Designing a minibinder against a PadR family regulator

The target is a PadR family transcriptional regulator from Bacillota.

Target sequence: MNTELLKGVVEIFILGLVFKKDSYGYEIAKNIKDLSNEKYAIAEGTLYPALKRLENKGCLKSYMHFNQENKRKRKYYKITEDGKKEFFSKCQEFKELGSLIKYLEEGICK

The starting binder is a helical protein of 86 residues: WDELEILINILFEEFKDQAIEFGFTEEEFEEEFEQIVEEAKEEYKDKDDEEIIELLEDMIWFKFDKREEKFDKFLKKIEKRKRKKD

Modelled complex:
């Protein structure tokens, strides 16, 4: 899949992954890669602007988590109630788009 | 000397010792840092300096997390081999 198509859906993937549990950037990118059976790797330059856009919209909140055991810190993202609503709205939009594409495809195969 | 370049240099100095703890050589971290600076400036060319620095910090932690996972996988393989020899 080309990178332009991935950029169009990246917010859905981020919202869905963070909906399941609070997560950090590398974990989100890794899980997107895993969900696609390694077909899609999201670049940092695509991922972090998308995370910032979602945070600016109020769909995500970030916080610092400090691991006392290894003295390392990570910036985690938590989905908000508005983010949950946005996730389902975007999923519905994609389902509708998929139905239109399927309708066109069926017309050609006749 | 512009203000963004000063902040970028401060950020580099702040994180270079930590990069060694995450398994980077100084040369590796410098090369990766230069790459993310170029990428961040391009992605955020219309943003203020504070937003660019925030993006850089996030991208540094991304690189650290990636390197840490590589080490954790290696250590788990060694641990499994030791258990097999017991």
């Amino acid at each position: 899949m080309n990178t332009e198509l991935l950029k169009g859906v990246v917010e859905i993937f981020i919202l869905g992954l963070v909906f399941k549990k609070d997560s950090y950037g590398y974990e989100i990118a890794k899980n997107i890669k895993d969900l696609s059976n390694e077909k899609y790797a999201i670049a940092e330059g695509t991922l972090y602007p998308a995370l910032k856009r979602l945070e600016n919209k109020g769909c995500l909140k970030s916080y610092m988590h400090f691991n006392q055991e290894n003295k390392r810190k990570r910036k985690y993202y938590k989905i908000t109630e508005d983010g949950k609503k946005e996730f389902f709205s975007k999923c519905q939009e994609f389902k509708e788009l998929g139905s239109l594409i399927k309708y066109l495809e069926e017309g050609i195969c006749k | 000397w512009d203000e963004l370049e000063i902040l970028i240099n401060i950020l580099f100095e702040e994180f270079k010792d930590q990069a060694i703890e995450f398994g980077f050589t100084e040369e590796e971290f410098e090369e990766e840092f230069e790459q993310i600076v170029e990428e961040a400036k391009e992605e955020y060319k219309d943003k203020d300096d504070e937003e660019i620095i925030e993006l850089l910090e996030d991208m540094i932690w991304f690189k650290f997390d990636k390197r840490e996972e590589k080490f954790d996988k290696f250590l788990k393989k060694i641990e499994k081999r030791k258990r097999k020899k017991d």

The site spans a helical patch of the target, including Y26, K30, E44, Y48, P49 and K52, and neighboring strands bearing R72, R74 and K75. It offers aromatic rings to pack against, bordered by mostly positive charges. Every structure and outcome here is a computed estimate, not a measurement. Each variant is compared with the parent, the best design so far, and all replacements are in the binder.

Problem: True or false: the K66M variant is predicted to outperform the starting design.

Solution: False, it is predicted to underperform. Binder K66, in helix 3, rests against target Y26. Methionine keeps a long chain but drops the charge, and the model no longer places the binder reliably. Lysine's charged tip may matter, though the contacts do not show how.

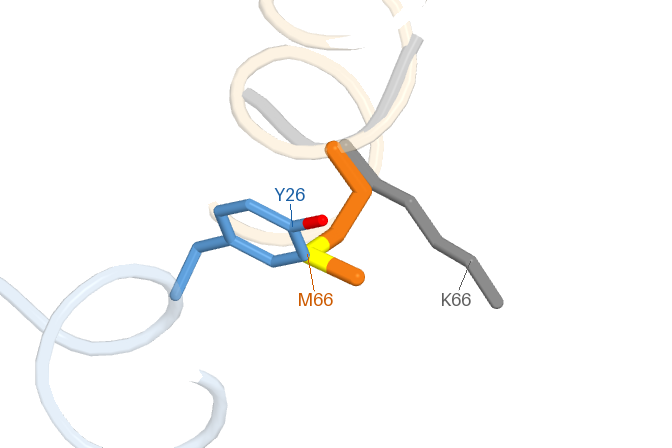
K66M beside target Y26, with the old side chain gray, the new one orange and target residues blue. Here and below, any dashes link polar atoms that lie close in one sampled model; the text follows the consensus of the predictions, so the two can differ.

Problem: Does F62A weaken predicted binding?

Solution: Yes, it does. Binder F62, also in helix 3, nestles among target G25, Y26, A29, E44, L47 and Y48. With alanine, the docking is uncertain. A methyl group presumably cannot fill the space that the ring occupies.

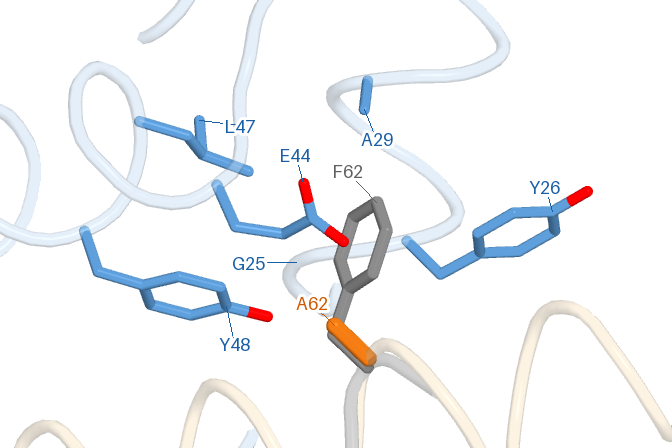
F62A among target G25, Y26, A29, E44, L47 and Y48.

Problem: In which direction does D65Y/K66Y shift predicted affinity?

Solution: Downward. Binder D65 lies against target Y24 and Y26 and forms a salt bridge with R74, while binder K66 also meets Y26. The variant finds no dependable placement. Two bulky rings may crowd this patch, and the salt bridge is no longer possible, but neither replacement can be blamed alone.

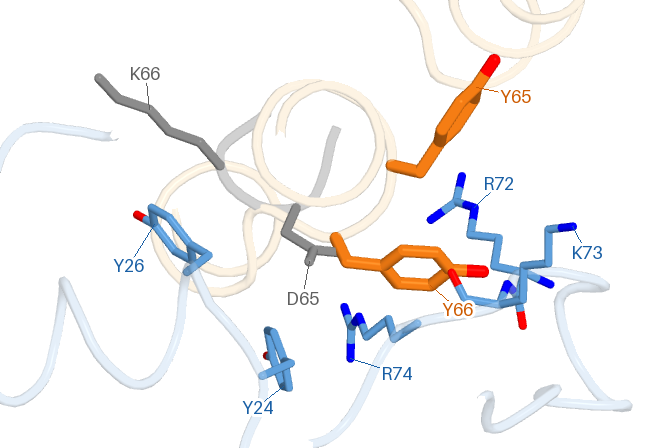
D65Y/K66Y near target Y24, Y26, R72, K73 and R74.

Problem: What is the predicted effect of E43I on binding?

Solution: Positive, and strongly so. Binder E43, in helix 2, touches only target G45. The binder shifts, and I43 packs against target Y48, P49 and K52, adding a backbone hydrogen bond to K52. A nonpolar side chain probably suits the tyrosine and proline rings better than a carboxylate does. Binder D46 takes over from E54 in pairing with target K52, and binder E39 no longer sits near the like charge of target E44. This variant becomes the parent.

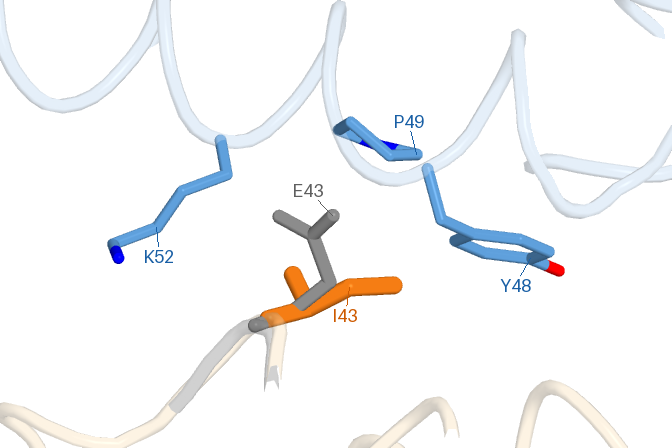
E43I with target Y48, P49 and K52.

Problem: Suppose we introduce F62G/E69T. What happens to predicted binding?

Solution: It decreases sharply. Glycine removes the ring that binder F62 lays against the target's helices, and it tends to loosen a helix. Threonine is probably too short to reproduce the hydrogen bond from binder E69 to target Y26, or its packing against K30. No reliable complex emerges, and either replacement could contribute.

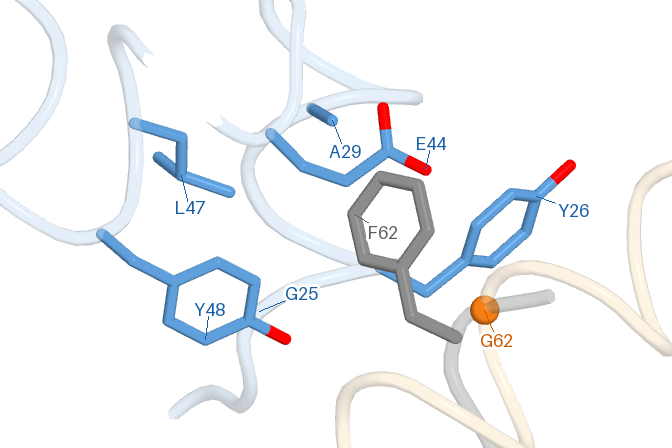
F62G among target G25, Y26, A29, E44, L47 and Y48.

Problem: What happens to binding in the L55M/E57D/E68Q variant?

Solution: It likely stays put. In binder helix 3, M55 keeps leucine's contact with target Y48 and also reaches K75. The shorter D57 only grazes target K73, and neutral Q68 gives up the salt bridge to target R72. Binder E54 gains one with target K75, so gains and losses may cancel. The parent stays.

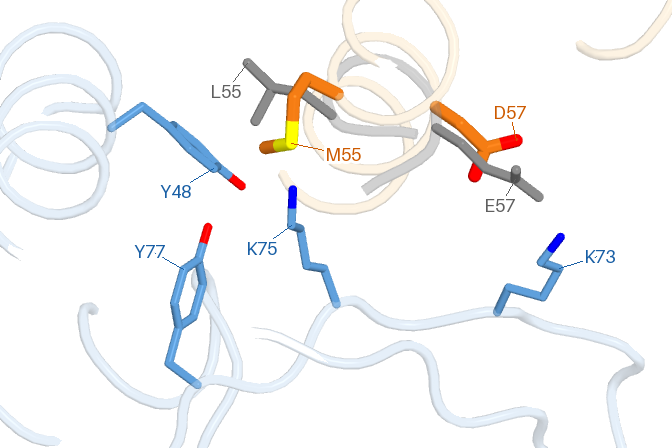
L55M/E57D near target Y48, K73, K75 and Y77.

Problem: True or false: the Q35E/L55F variant is predicted to outperform the parent.

Solution: False, it is predicted to fall far behind. Binder position 35 has no lasting target contact in either form. F55 still meets target Y48, but binder I43 slips from target Y48, P49 and K52 to G45. The rigid ring may fit less easily than leucine or methionine, although this variant does not separate the two replacements.

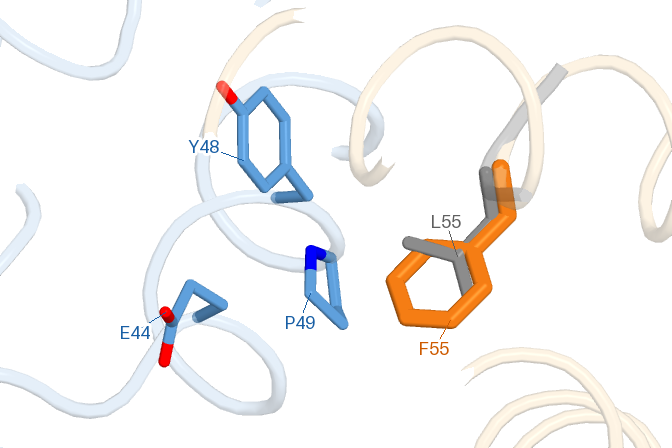
L55F near target E44, Y48 and P49.

Problem: Does E57K/M59V weaken predicted binding?

Solution: Yes, greatly. Binder E57 lies against target K73, and K57 loses that contact, perhaps through charge repulsion. Binder V59 keeps methionine's contact with target Y48 and adds E44, but valine is shorter and less suited to a helix. Binder I43 again leaves target Y48, P49 and K52. Either replacement could be responsible.

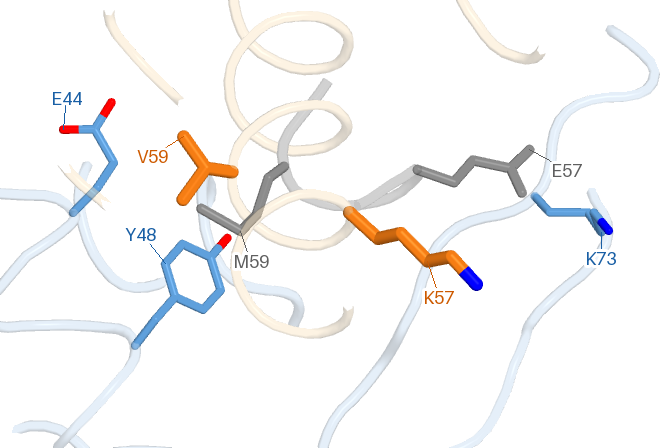
E57K/M59V near target E44, Y48 and K73.

Problem: In which direction does F22Y/E54W/D65V shift predicted affinity?

Solution: Steeply downward. In the parent, binder F22 in helix 1 brushes target R72, binder E54 touches target M64, and binder D65 packs against target Y26 while pairing with R72 and R74. The variant cannot be docked with confidence. Valine cannot form those salt bridges, a plausible cost, but the other replacements may share the blame.

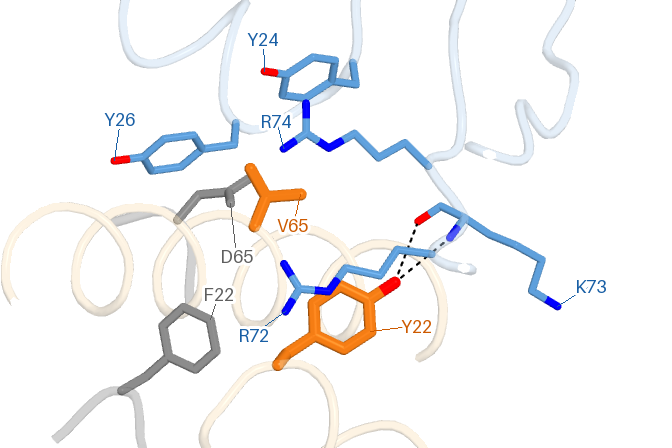
F22Y and D65V near target Y24, Y26, R72, K73 and R74.

Problem: What is the predicted effect of L55F alone?

Solution: Negative, and by a wide margin. Like leucine, binder F55 touches target Y48, but the binder moves and its I43 loses target Y48, P49 and K52. A new salt bridge between binder D58 and target K75 does not compensate. This replacement is thus costly without Q35E, probably because the ring forces a different fit against Y48.

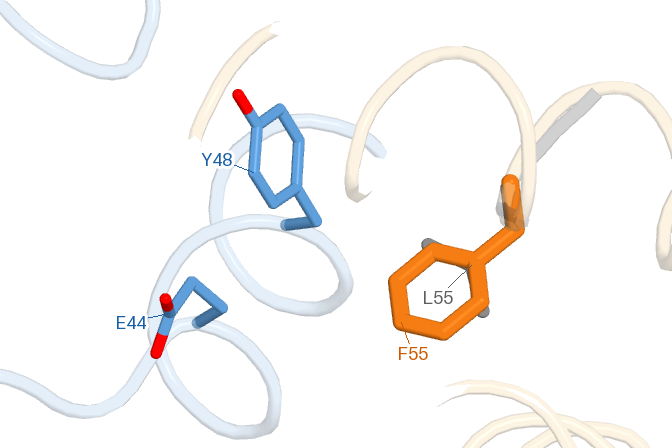
L55F beside target E44 and Y48.

Problem: Suppose we introduce E51Y/D58N/W61S. What happens to predicted binding?

Solution: It increases. Binder E51, in helix 3, has no lasting target contact, whereas Y51 packs against target K52 and hydrogen bonds to N56, using both its ring and its polar character. Binder N58 loses aspartate's contacts with target K75 but packs on Y48 and makes a backbone hydrogen bond to it. Binder S61 trades tryptophan's packing against target R72 for a backbone hydrogen bond.

No single replacement can take the credit. Binder I43 moves to target G45 here too, so losing its earlier contacts need not be costly, and that loss may not fully explain the earlier declines. This variant becomes the parent.

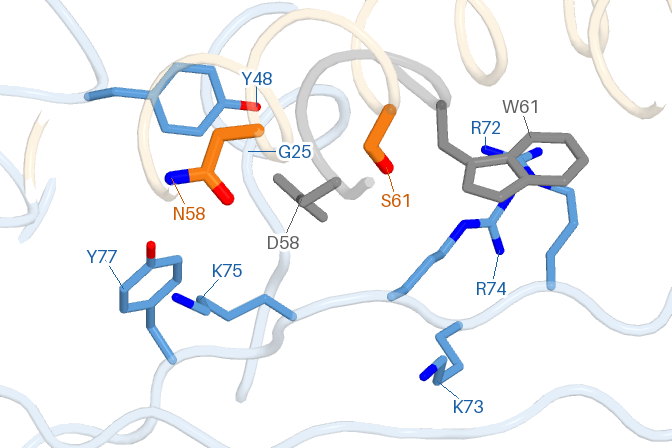
D58N/W61S near target Y48, R72, K73, R74 and K75.

Problem: What happens to binding in the E13Q/M59V variant?

Solution: It likely goes down a long way. Binder position 13, in helix 1, stays clear of the target, and V59 touches target E44 just as methionine does. The contacts do not explain the drop. Both variants containing M59V fare badly, which casts suspicion on valine without isolating it.

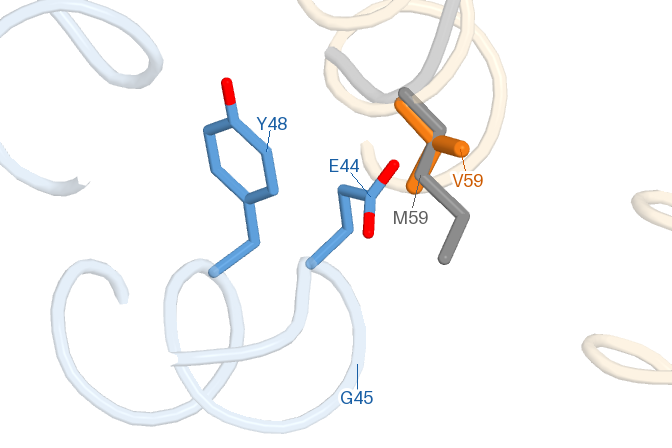
M59V near target E44, G45 and Y48.

Problem: True or false: the I10K/L56I variant is predicted to outperform the parent.

Solution: True, it is predicted to do better. Neither binder position, 10 in helix 1 or 56 in helix 3, holds a contact with the target before or after, and binder N58 even loses its backbone hydrogen bond to target Y48. The contacts offer no explanation, though an effect on the binder's own fold is possible. Both replacements pass into the new parent.

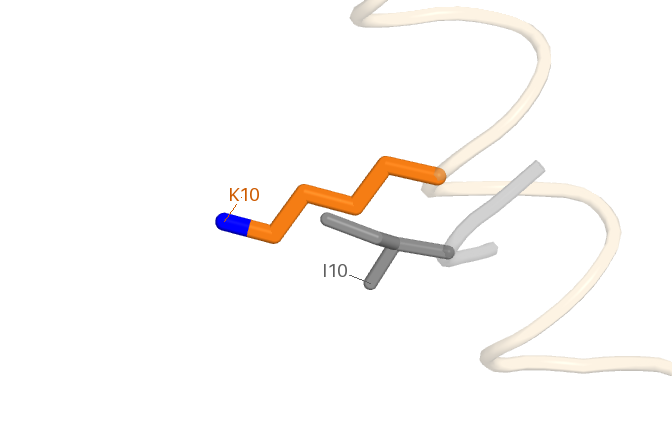
I10K, with no target residue close enough to be drawn.

Problem: Does Y44R weaken predicted binding?

Solution: Yes, severely. Binder Y44, in the loop after helix 2, packs against target P49. Arginine finds no stable partner, and binder M59 also loses target E44. A flat aromatic ring probably suits proline better than a flexible, positive side chain does, especially with target K52 nearby.

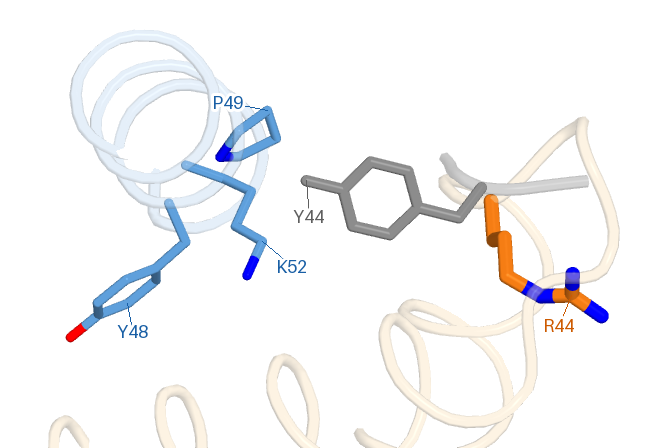
Y44R near target Y48, P49 and K52.

Problem: In which direction does F22Y/F62V shift predicted affinity?

Solution: Far downward. Binder F22 packs against target R72, which Y22 only skims. Binder V62 keeps target Y26, E44 and Y48 but no longer reaches G25 or A29. An underfilled pocket would agree with the alanine and glycine variants, though F22Y may add to the loss.

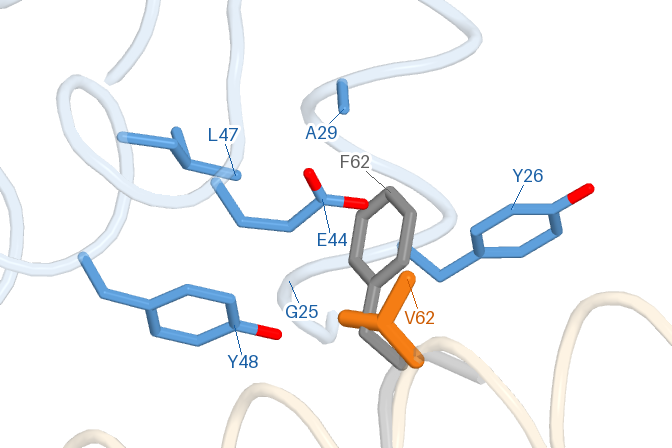
F62V among target G25, Y26, A29, E44, L47 and Y48.

Problem: What is the predicted effect of N9E/E21Q/L55F?

Solution: Negative. Binder positions 9 and 21, in helix 1, remain off the interface. Binder F55 touches target G45 as well as Y48, but binder Y44 loses target P49. As before, the larger ring may unsettle neighboring packing, though it is not tested alone in this parent.

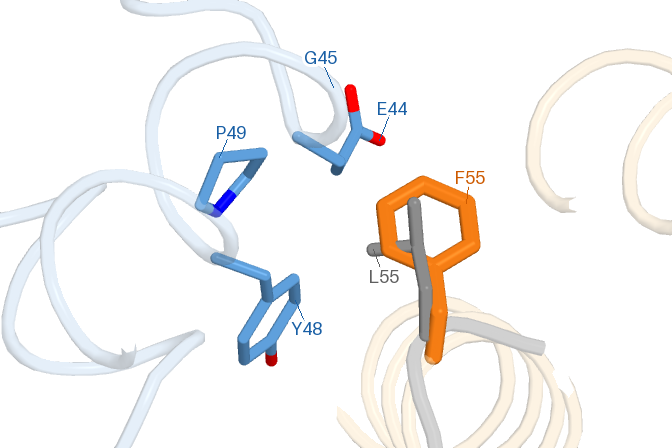
L55F near target E44, G45, Y48 and P49.

The best design overall carries I10K/E43I/E51Y/L56I/D58N/W61S. It is predicted to bind far better than the starting design, and its interface is modelled with confidence.

Final sequence: WDELEILINKLFEEFKDQAIEFGFTEEEFEEEFEQIVEEAKEIYKDKDDEYIIELIENMISFKFDKREEKFDKFLKKIEKRKRKKD

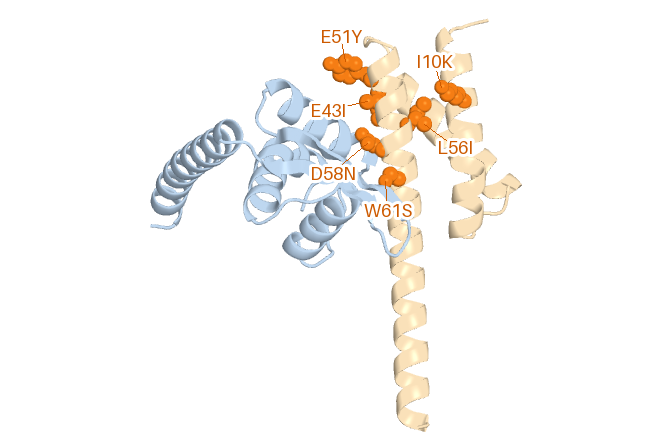
The final complex, with the target pale blue, the binder pale orange and the side chains that differ from the start as orange spheres.

The predictions favor a nonpolar center on the binder: a large ring at F62 among target G25, Y26, A29, E44 and Y48, an aromatic Y44 against target P49, and leucine, or perhaps methionine, at 55 against target Y48. They strongly prefer isoleucine to glutamate at binder position 43, which ends up against target G45. Binder Y51 against target K52 and N56, along with N58 and S61, is supported only as a group, as is the pair K10 and I56 away from the interface.

Around that center, the modelled interface matches binder acids to target bases: D65 and E68 with R72 and R74, E69 with K30, and E54 with K52 and K75. None of these acids is tested alone, and E68 is lost in a variant that ties its parent. Binder K66 is best kept against target Y26. The predictions advise against shrinking F62 or putting phenylalanine at 55, arginine at 44 or methionine at 66, and, less certainly, against valine at 59 or removing the charge at 65.